The binder covers a patch formed by two helices, the loop that follows the first, and a little neighbouring strand and loop, with charged and polar side chains lying beside a few hydrophobic ones. The target is an Lrp/AsnC family transcriptional regulator from the Stenosarchaea group, possibly a single domain of it.

Target sequence: MTVAYVLCVVSSGTEKETLDKLSQYDGVTDSFIVYGEYDIVLKIEVDSTDELRKFMTDVVRNIPAIERTTTLITI

Starting antibody Fv: VH: EVQLLESGGGLVQPGGSLRLSCAASGIIDYKKYVMYWVRQAPGKGLEWIGSIFDGYDTLTYYADSAKGRFTISRDNSKNTLYLQMNSLRAEDTAVYYCARSIERSPRTLELWGQGTLVTVSS VL: DIQMTQSPSSLSASVGDRVTITCQASESVPFNYLAWYQQKPGKAPKLLIYRSSKLQSGVPSRFSGSGSGTDFTLTISSLQPEDFATYYCQQGSYLGDIGLTFGGGTKVEIK

Structure prediction before any mutation:
Amino acid sequence: MTVAYVLCVVSSGTEKETLDKLSQYDGVTDSFIVYGEYDIVLKIEVDSTDELRKFMTDVVRNIPAIERTTTLITI
Amino acid sequence: EVQLLESGGGLVQPGGSLRLSCAASGIIDYKKYVMYWVRQAPGKGLEWIGSIFDGYDTLTYYADSAKGRFTISRDNSKNTLYLQMNSLRAEDTAVYYCARSIERSPRTLELWGQGTLVTVSS
Amino acid sequence: DIQMTQSPSSLSASVGDRVTITCQASESVPFNYLAWYQQKPGKAPKLLIYRSSKLQSGVPSRFSGSGSGTDFTLTISSLQPEDFATYYCQQGSYLGDIGLTFGGGTKVEIK
């Protein structure tokens, strides 16, 4: 079990649509629109760091509204 | 026990309309699930028709065969999924299943109803 | 759309045989959102395998799934009488307006 938090910056006006799309991904257990440097916070619970890497590659690569991300992996 | 039960199928003429219902029982937190419609023509394979998810906004997705003619909706207070079918054609004849995803795997259909038969013929 | 080509369309096998069914996707299936279903005549499909290789609760361990990217396999290690059915693979695209796509099915018949 790998638990991570993914912080996303998204294009202006896309926050709700982007969060709704992200919340449909396997392993996204919580999601929030937030104020601050980031726009969206995701809590991710997946089986392994390899599955986390697939999520990041497939999600980031295929959602143009996501401009950048920062990933915090729990220990 | 968690169950899905479709209703509203029947015989309808081409160009007609029909509304299918899918009642869910025993589901905790119904709103969080993606709900699905899948059909199967007699002797044929499975065809996804559409999906609905209630987030900040309602997201609906439709197969090309359904776009413009079918509308998916849900009433979360009644744990019920709907499929409004308009401008029906003979090729819409099928058993229509509703389905719910696995928790944590929203694109995989764990729970299926029994199906309801829709027949479109003159 | 991601198209799923399922092979073979039918096969005949005996109880105890090892059975292998394949699905090939026209594009890489993101996140290994690939599932396998069993369907008997007059019944709704039953989920066997999700995320390419994860066994659904209550499914016998003789069923296994493997593969990633474009090539996926369902294996039944020792066919049982209750396993004669039609099997479908299904990809779950989660991007854009693209939804779920099923393979054409594989009918497993008694020899």

All structures and binding effects here are computed, and none has been measured. Binder residues are marked HC (heavy chain) or LC (light chain) and numbered sequentially along each chain; unmarked residues belong to the target. Each trial is compared with the baseline, the best design so far.

## Trial 1

What do HC Y56I in CDR-H2 and LC F31R in CDR-L1 do? The starting design has no reliable pose, so neither aromatic residue has assignable contacts.

Prediction: The pair is inferior by the score. The pose remains uncertain, leaving no structural explanation, and the baseline stands.

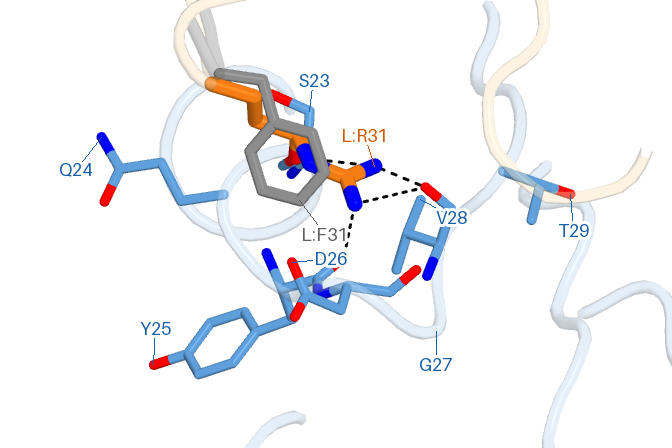
LC F31R near target Ser23 to Thr29, with the old binder overlaid on the new pose, the old side chain gray, the new one orange and target residues blue. These views use one predicted model apiece and draw its polar contacts as dashes; only those that persist from model to model count as bonds in the text.

## Trial 2

What if two prolines, also without assignable contacts, are replaced by HC P106K in CDR-H3 and LC P30L in CDR-L1?

Prediction: These mutations are predicted to stabilize the complex, and both are kept. A defined pose emerges: HC Lys106 rests against Gln24 and hydrogen-bonds through its backbone to Asp26, while LC Leu30 meets Asp58. Replacing proline frees a backbone NH and relaxes the loop, which may help at either site.

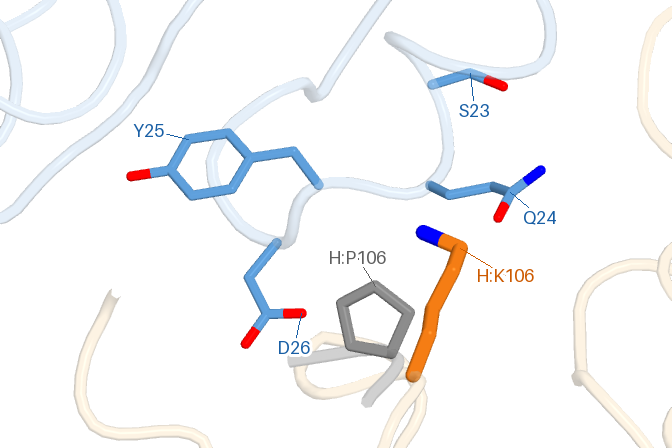
HC P106K beside target Ser23, Gln24, Tyr25 and Asp26.

## Trial 3

How does HC R107H fare with LC G96L? HC Arg107 in CDR-H3 hydrogen-bonds to Gln24, while LC Gly96 in CDR-L3 has no lasting contact.

Prediction: The score is essentially level, so the baseline stays. HC His107 bonds to Asp26, and LC Leu96 lies against Gln24 with a backbone hydrogen bond. LC Arg51 loses its salt bridge to Asp26, perhaps cancelling these gains.

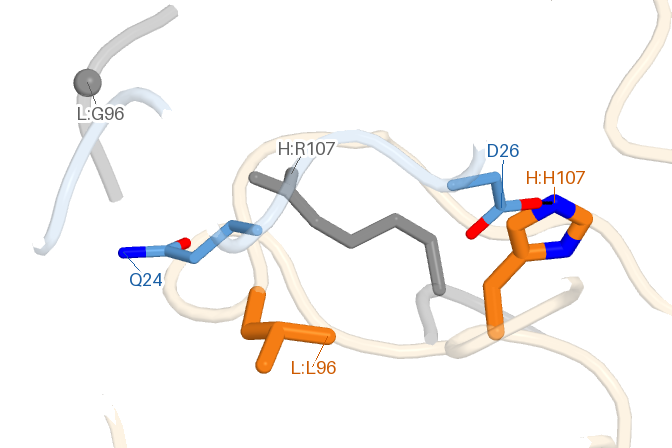
HC R107H and LC G96L with target Gln24 and Asp26.

## Trial 4

What comes of HC R107Q, LC Y33Q and LC S93Y together? HC Arg107 bonds to Gln24. LC Tyr33 in CDR-L1 touches Tyr25 and Asp26 and bonds to the latter's backbone, while LC Ser93 in CDR-L3 has no steady partner.

Prediction: The trio is predicted to boost binding and becomes the baseline. In a shifted pose, LC Tyr93 packs against Tyr25 and hydrogen-bonds to Asp26's side chain and backbone. LC Gln33 touches Asp26, HC Gln107 bonds to Gln24's backbone, and HC Tyr56 reaches Leu19 and Asp20. The new tyrosine plausibly helps offset lost contacts, including the LC Arg51 bridge to Asp26, but its share is not isolated.

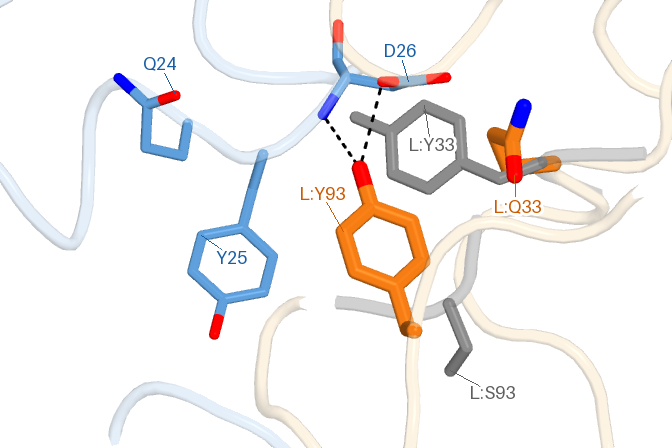
LC Y33Q and LC S93Y near target Gln24, Tyr25 and Asp26, with the old binder overlaid on the new pose.

## Trial 5

What follows from HC G55N and HC S101N? HC Gly55 in CDR-H2 only grazes Asp20, and HC Ser101 in CDR-H3 makes no regular contact.

Prediction: This design is superior by the score, and both mutations carry forward. HC Asn55 nestles against Asp20 and hydrogen-bonds to it, while HC Asn101 remains without a partner. An amide donor suits a carboxylate, making HC Asn55 the likelier contributor, though it is not tested alone.

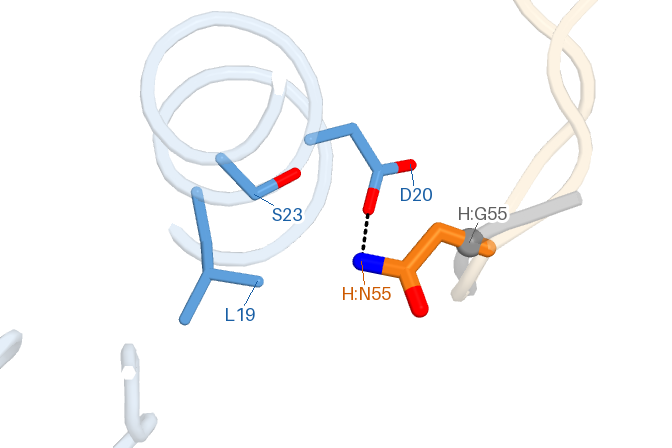
HC G55N beside target Leu19, Asp20 and Ser23.

## Trial 6

What happens when LC Y93G and LC G96Y move a tyrosine along CDR-L3? LC Tyr93 engages Tyr25 and Asp26, and LC Gly96 now has a backbone hydrogen bond to Tyr25.

Prediction: The swap is predicted to destabilize the complex and is dropped. LC Gly93 holds nothing steadily, and LC Tyr96 lies against Asn62. The LC Arg51 bridge to Asp26 returns, but apparently cannot replace the lost hold on the target's loop.

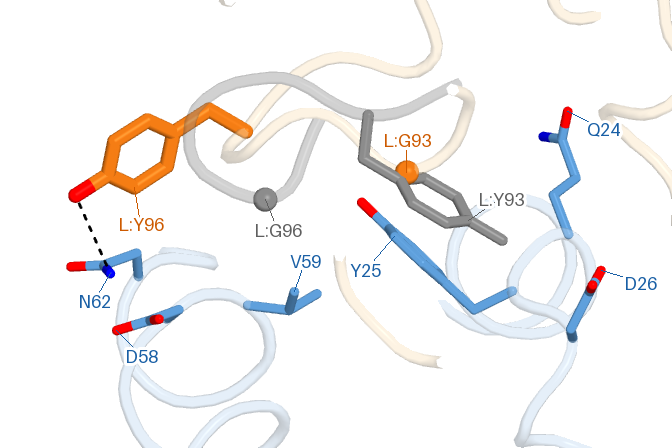
LC G96Y and LC Y93G with target Gln24 to Asp26, Asp58, Val59 and Asn62.

## Trial 7

How do HC K106Y, LC S28E and LC Y93R act together? HC Lys106 contacts Gln24 and Asp26, LC Ser28 in CDR-L1 touches Lys54, and LC Tyr93 holds Tyr25 and Asp26.

Prediction: The combination is far inferior by the score and is discarded. HC Tyr106 keeps the old contacts and adds Ser23, but LC Arg93 merely brushes Tyr25 and Asp58, and LC Glu28 sits near the likewise negative Asp58. Repulsion and the lost tyrosine contacts probably both cost.

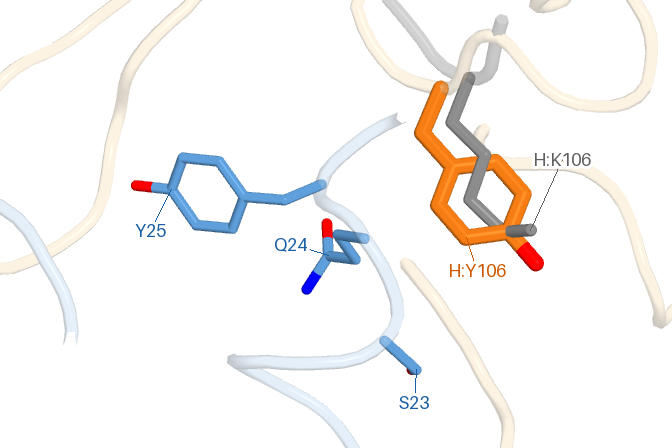
HC K106Y beside target Ser23, Gln24 and Tyr25.

## Trial 8

What about HC S105A with LC Y93H? HC Ser105 in CDR-H3 and LC Tyr93 both hydrogen-bond to Asp26, and the tyrosine also meets Tyr25.

Prediction: The pair is predicted to diminish binding, so neither is kept. The pose shifts, HC Ala105 scarcely reaches Asp26, and LC His93 finds no steady partner. CDR-H2 also loses backbone bonds to Asp20. Removing two hydroxyls around Asp26 is a likely cause.

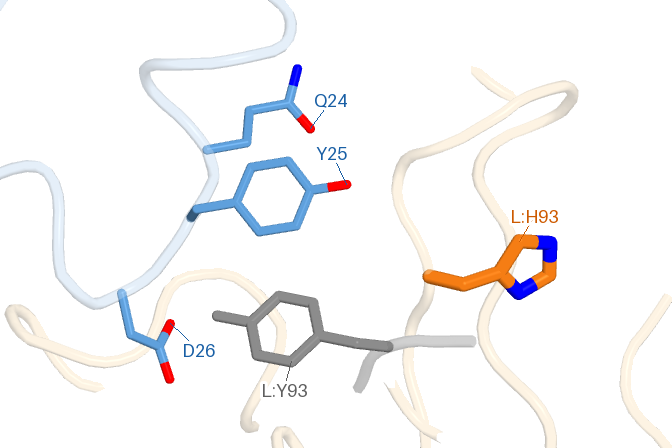
LC Y93H near target Gln24, Tyr25 and Asp26.

## Trial 9

Where do HC D57K, HC L59R and LC Q33Y lead? In CDR-H2, HC Asp57 makes a backbone bond to Asp20 despite their like charges, and HC Leu59 rests on Asp20 and Lys21. LC Gln33 touches Asp26.

Prediction: They are predicted to destabilize the complex greatly, and the baseline holds. HC Arg59 forms a salt bridge with Asp20, and LC Tyr33 bonds to Gln24 and Asp26. However, the pose shifts, HC Lys57 has no steady contact, HC Asn55 leaves Asp20 and HC Phe53 leaves Gln24. The long cationic side chains may disrupt the fit of CDR-H2.

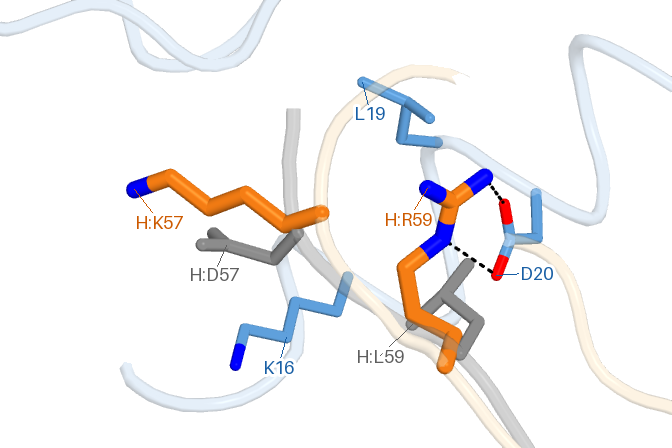
HC L59R and HC D57K near target Lys16, Leu19 and Asp20, with the old binder overlaid on the new pose.

## Trial 10

What does HC F53H do alone? HC Phe53 in CDR-H2 lies against Gln24.

Prediction: Histidine is inferior by the score, so phenylalanine stays. HC His53 hydrogen-bonds to Gln24 and neighbours gain some contacts, but HC Asn55 stops packing against Asp20, and HC Tyr56 loses Lys16 and its backbone bond to Asp20. The larger, nonpolar ring may seat the loop better.

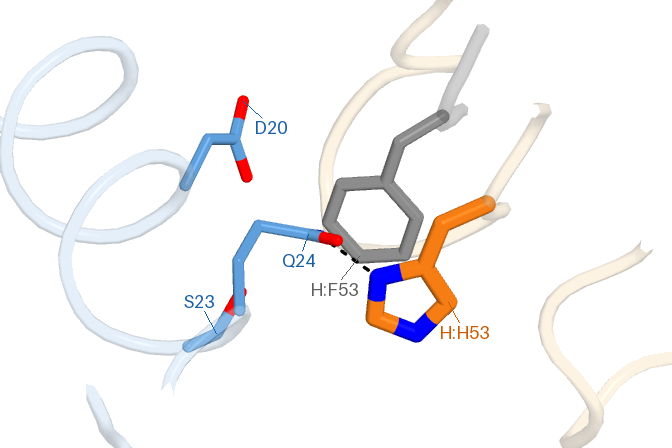
HC F53H with target Asp20, Ser23 and Gln24.

## Trial 11

What is the effect of HC D57T? HC Asp57 bonds to Asp20 through its backbone, with the two carboxylates close together.

Prediction: The mutation is predicted to boost binding and joins the baseline. HC Thr57 keeps the backbone bond, adds a side-chain bond to Asp20, and packs against Lys16 and Glu17. It probably helps by relieving repulsion with a short donor that fits, whereas lysine in trial 9 removed the acid but lost contact.

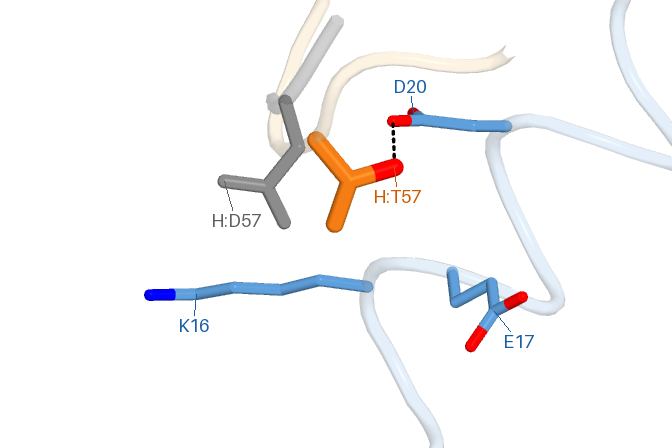
HC D57T beside target Lys16, Glu17 and Asp20.

## Trial 12

How do HC N55T, HC S105T and LC Y93I fare? HC Asn55 packs against and bonds to Asp20, HC Ser105 bonds to Asp26, and LC Tyr93 contacts Tyr25 and Asp26's backbone.

Prediction: Together they are predicted to diminish binding sharply and are set aside. HC Thr55 keeps the bond without the packing, HC Thr105 only skims Asp26, and LC Ile93 retains just Tyr25. Losing two hydrogen bonds to Asp26 may explain much of this.

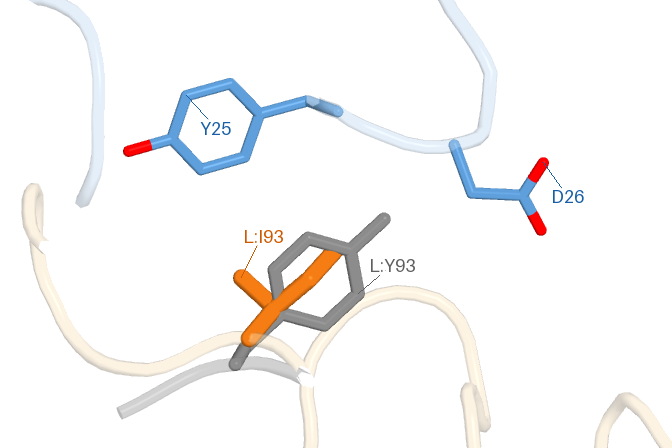
LC Y93I beside target Tyr25 and Asp26.

## Trial 13

What does LC F31H change? LC Phe31 now sits among Tyr25, Gly27, Val46 and Phe55.

Prediction: This single mutation is far inferior by the score and is not kept. LC His31 makes only glancing contact with Glu51 and Phe55, and LC Leu30 loses Tyr25. A polar ring seems poorly suited to this largely hydrophobic niche.

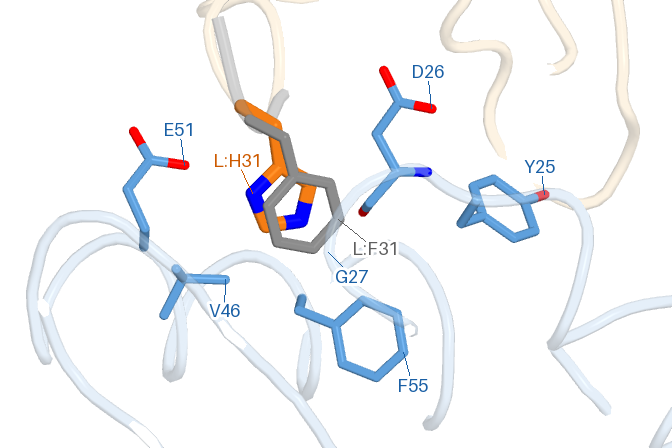
LC F31H with target Tyr25, Asp26, Gly27, Val46, Glu51 and Phe55.

## Trial 14

And what of LC F31P, replacing the same ring between Tyr25, Gly27, Val46 and Phe55?

Prediction: Proline is predicted to destabilize the complex, leaving the baseline in place. LC Pro31 has no lasting contact, though LC Arg51 bridges to Asp26 and LC Tyr93 reaches Asp58. Being nonpolar appears insufficient without the reach to fill the niche.

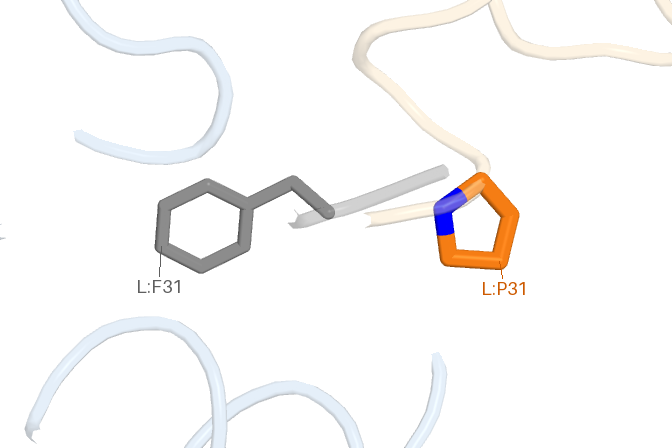
LC F31P, with the old binder overlaid on the new pose and no target residue near enough to draw.

## Trial 15

What results from HC L59Y, LC F31T and LC G96A? HC Leu59 touches Asp20 and Lys21, LC Phe31 fills its niche, and LC Gly96 makes a backbone bond to Tyr25.

Prediction: The set is predicted to diminish binding greatly and is dropped. HC Tyr59 touches only Asp20, LC Thr31 bonds to Glu51 instead of filling the niche, and LC Ala96 loses its contact. HC Thr57 also leaves Lys16 and Glu17. Losing the phenylalanine likely contributes, as in the previous two trials.

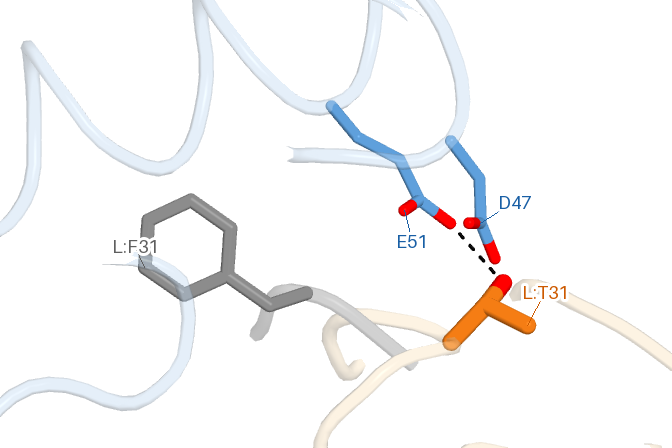
LC F31T near target Asp47 and Glu51, with the old binder overlaid on the new pose.

## Trial 16

What does HC R104N do in CDR-H3, where HC Arg104 only brushes Asp26?

Prediction: Asparagine is superior by the score and is kept. HC Asn104 has no steady contact, but LC Arg51 now packs against Asp26 and forms a salt bridge with it. The benefit may be indirect, with a competing arginine removed from beside that acid.

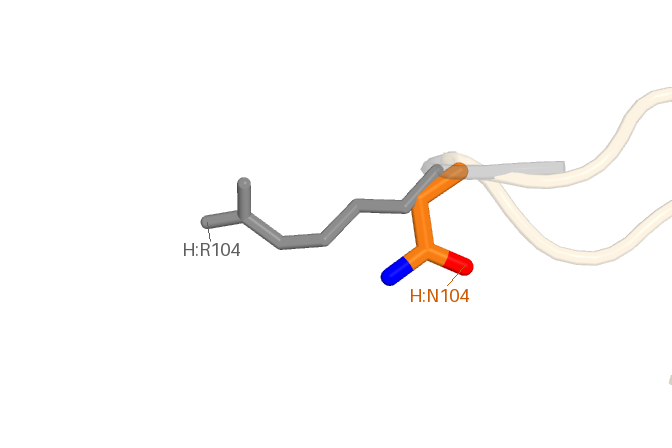
HC R104N, with no target residue near enough to draw.

## What this target wants

The best design comes from trial 16. It has a confidently modelled interface and is far superior to the start by the score. It carries HC G55N, D57T, S101N, R104N, P106K and R107Q, with LC P30L, Y33Q and S93Y.

Final sequence: VH: EVQLLESGGGLVQPGGSLRLSCAASGIIDYKKYVMYWVRQAPGKGLEWIGSIFDNYTTLTYYADSAKGRFTISRDNSKNTLYLQMNSLRAEDTAVYYCARNIENSKQTLELWGQGTLVTVSS VL: DIQMTQSPSSLSASVGDRVTITCQASESVLFNQLAWYQQKPGKAPKLLIYRSSKLQSGVPSRFSGSGSGTDFTLTISSLQPEDFATYYCQQGYYLGDIGLTFGGGTKVEIK

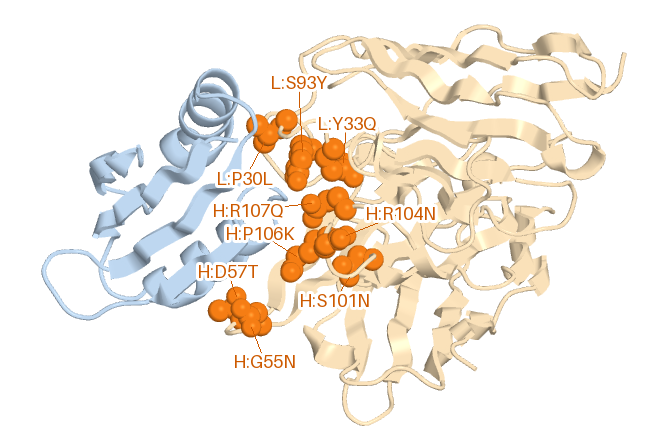
The whole final complex, with the target pale blue, the binder pale orange and side chains that differ from the start as orange spheres.

On the first helix, the predictions favor short, neutral donors around Asp20, namely HC Asn55 and HC Thr57, with HC Phe53, HC Tyr56 and HC Leu59 packing alongside. At the loop, they favor hydroxyls directed at Asp26 from HC Ser105 and LC Tyr93, plus a salt bridge from LC Arg51, while LC Tyr93 and LC Gly96 hold Tyr25. Every design replacing LC Tyr93 scores lower, though always with other mutations present. The niche bounded by Tyr25, Val46 and Phe55 favors a large nonpolar ring, LC Phe31, with LC Leu30 beside it.

The predictions disfavor an acid beside Asp20 and polar or small replacements for LC Phe31. Less certainly, they disfavor an acid near Asp58 and long cationic side chains at HC positions 57 and 59. An added hydrogen bond or salt bridge tends not to pay when it costs the surrounding fit.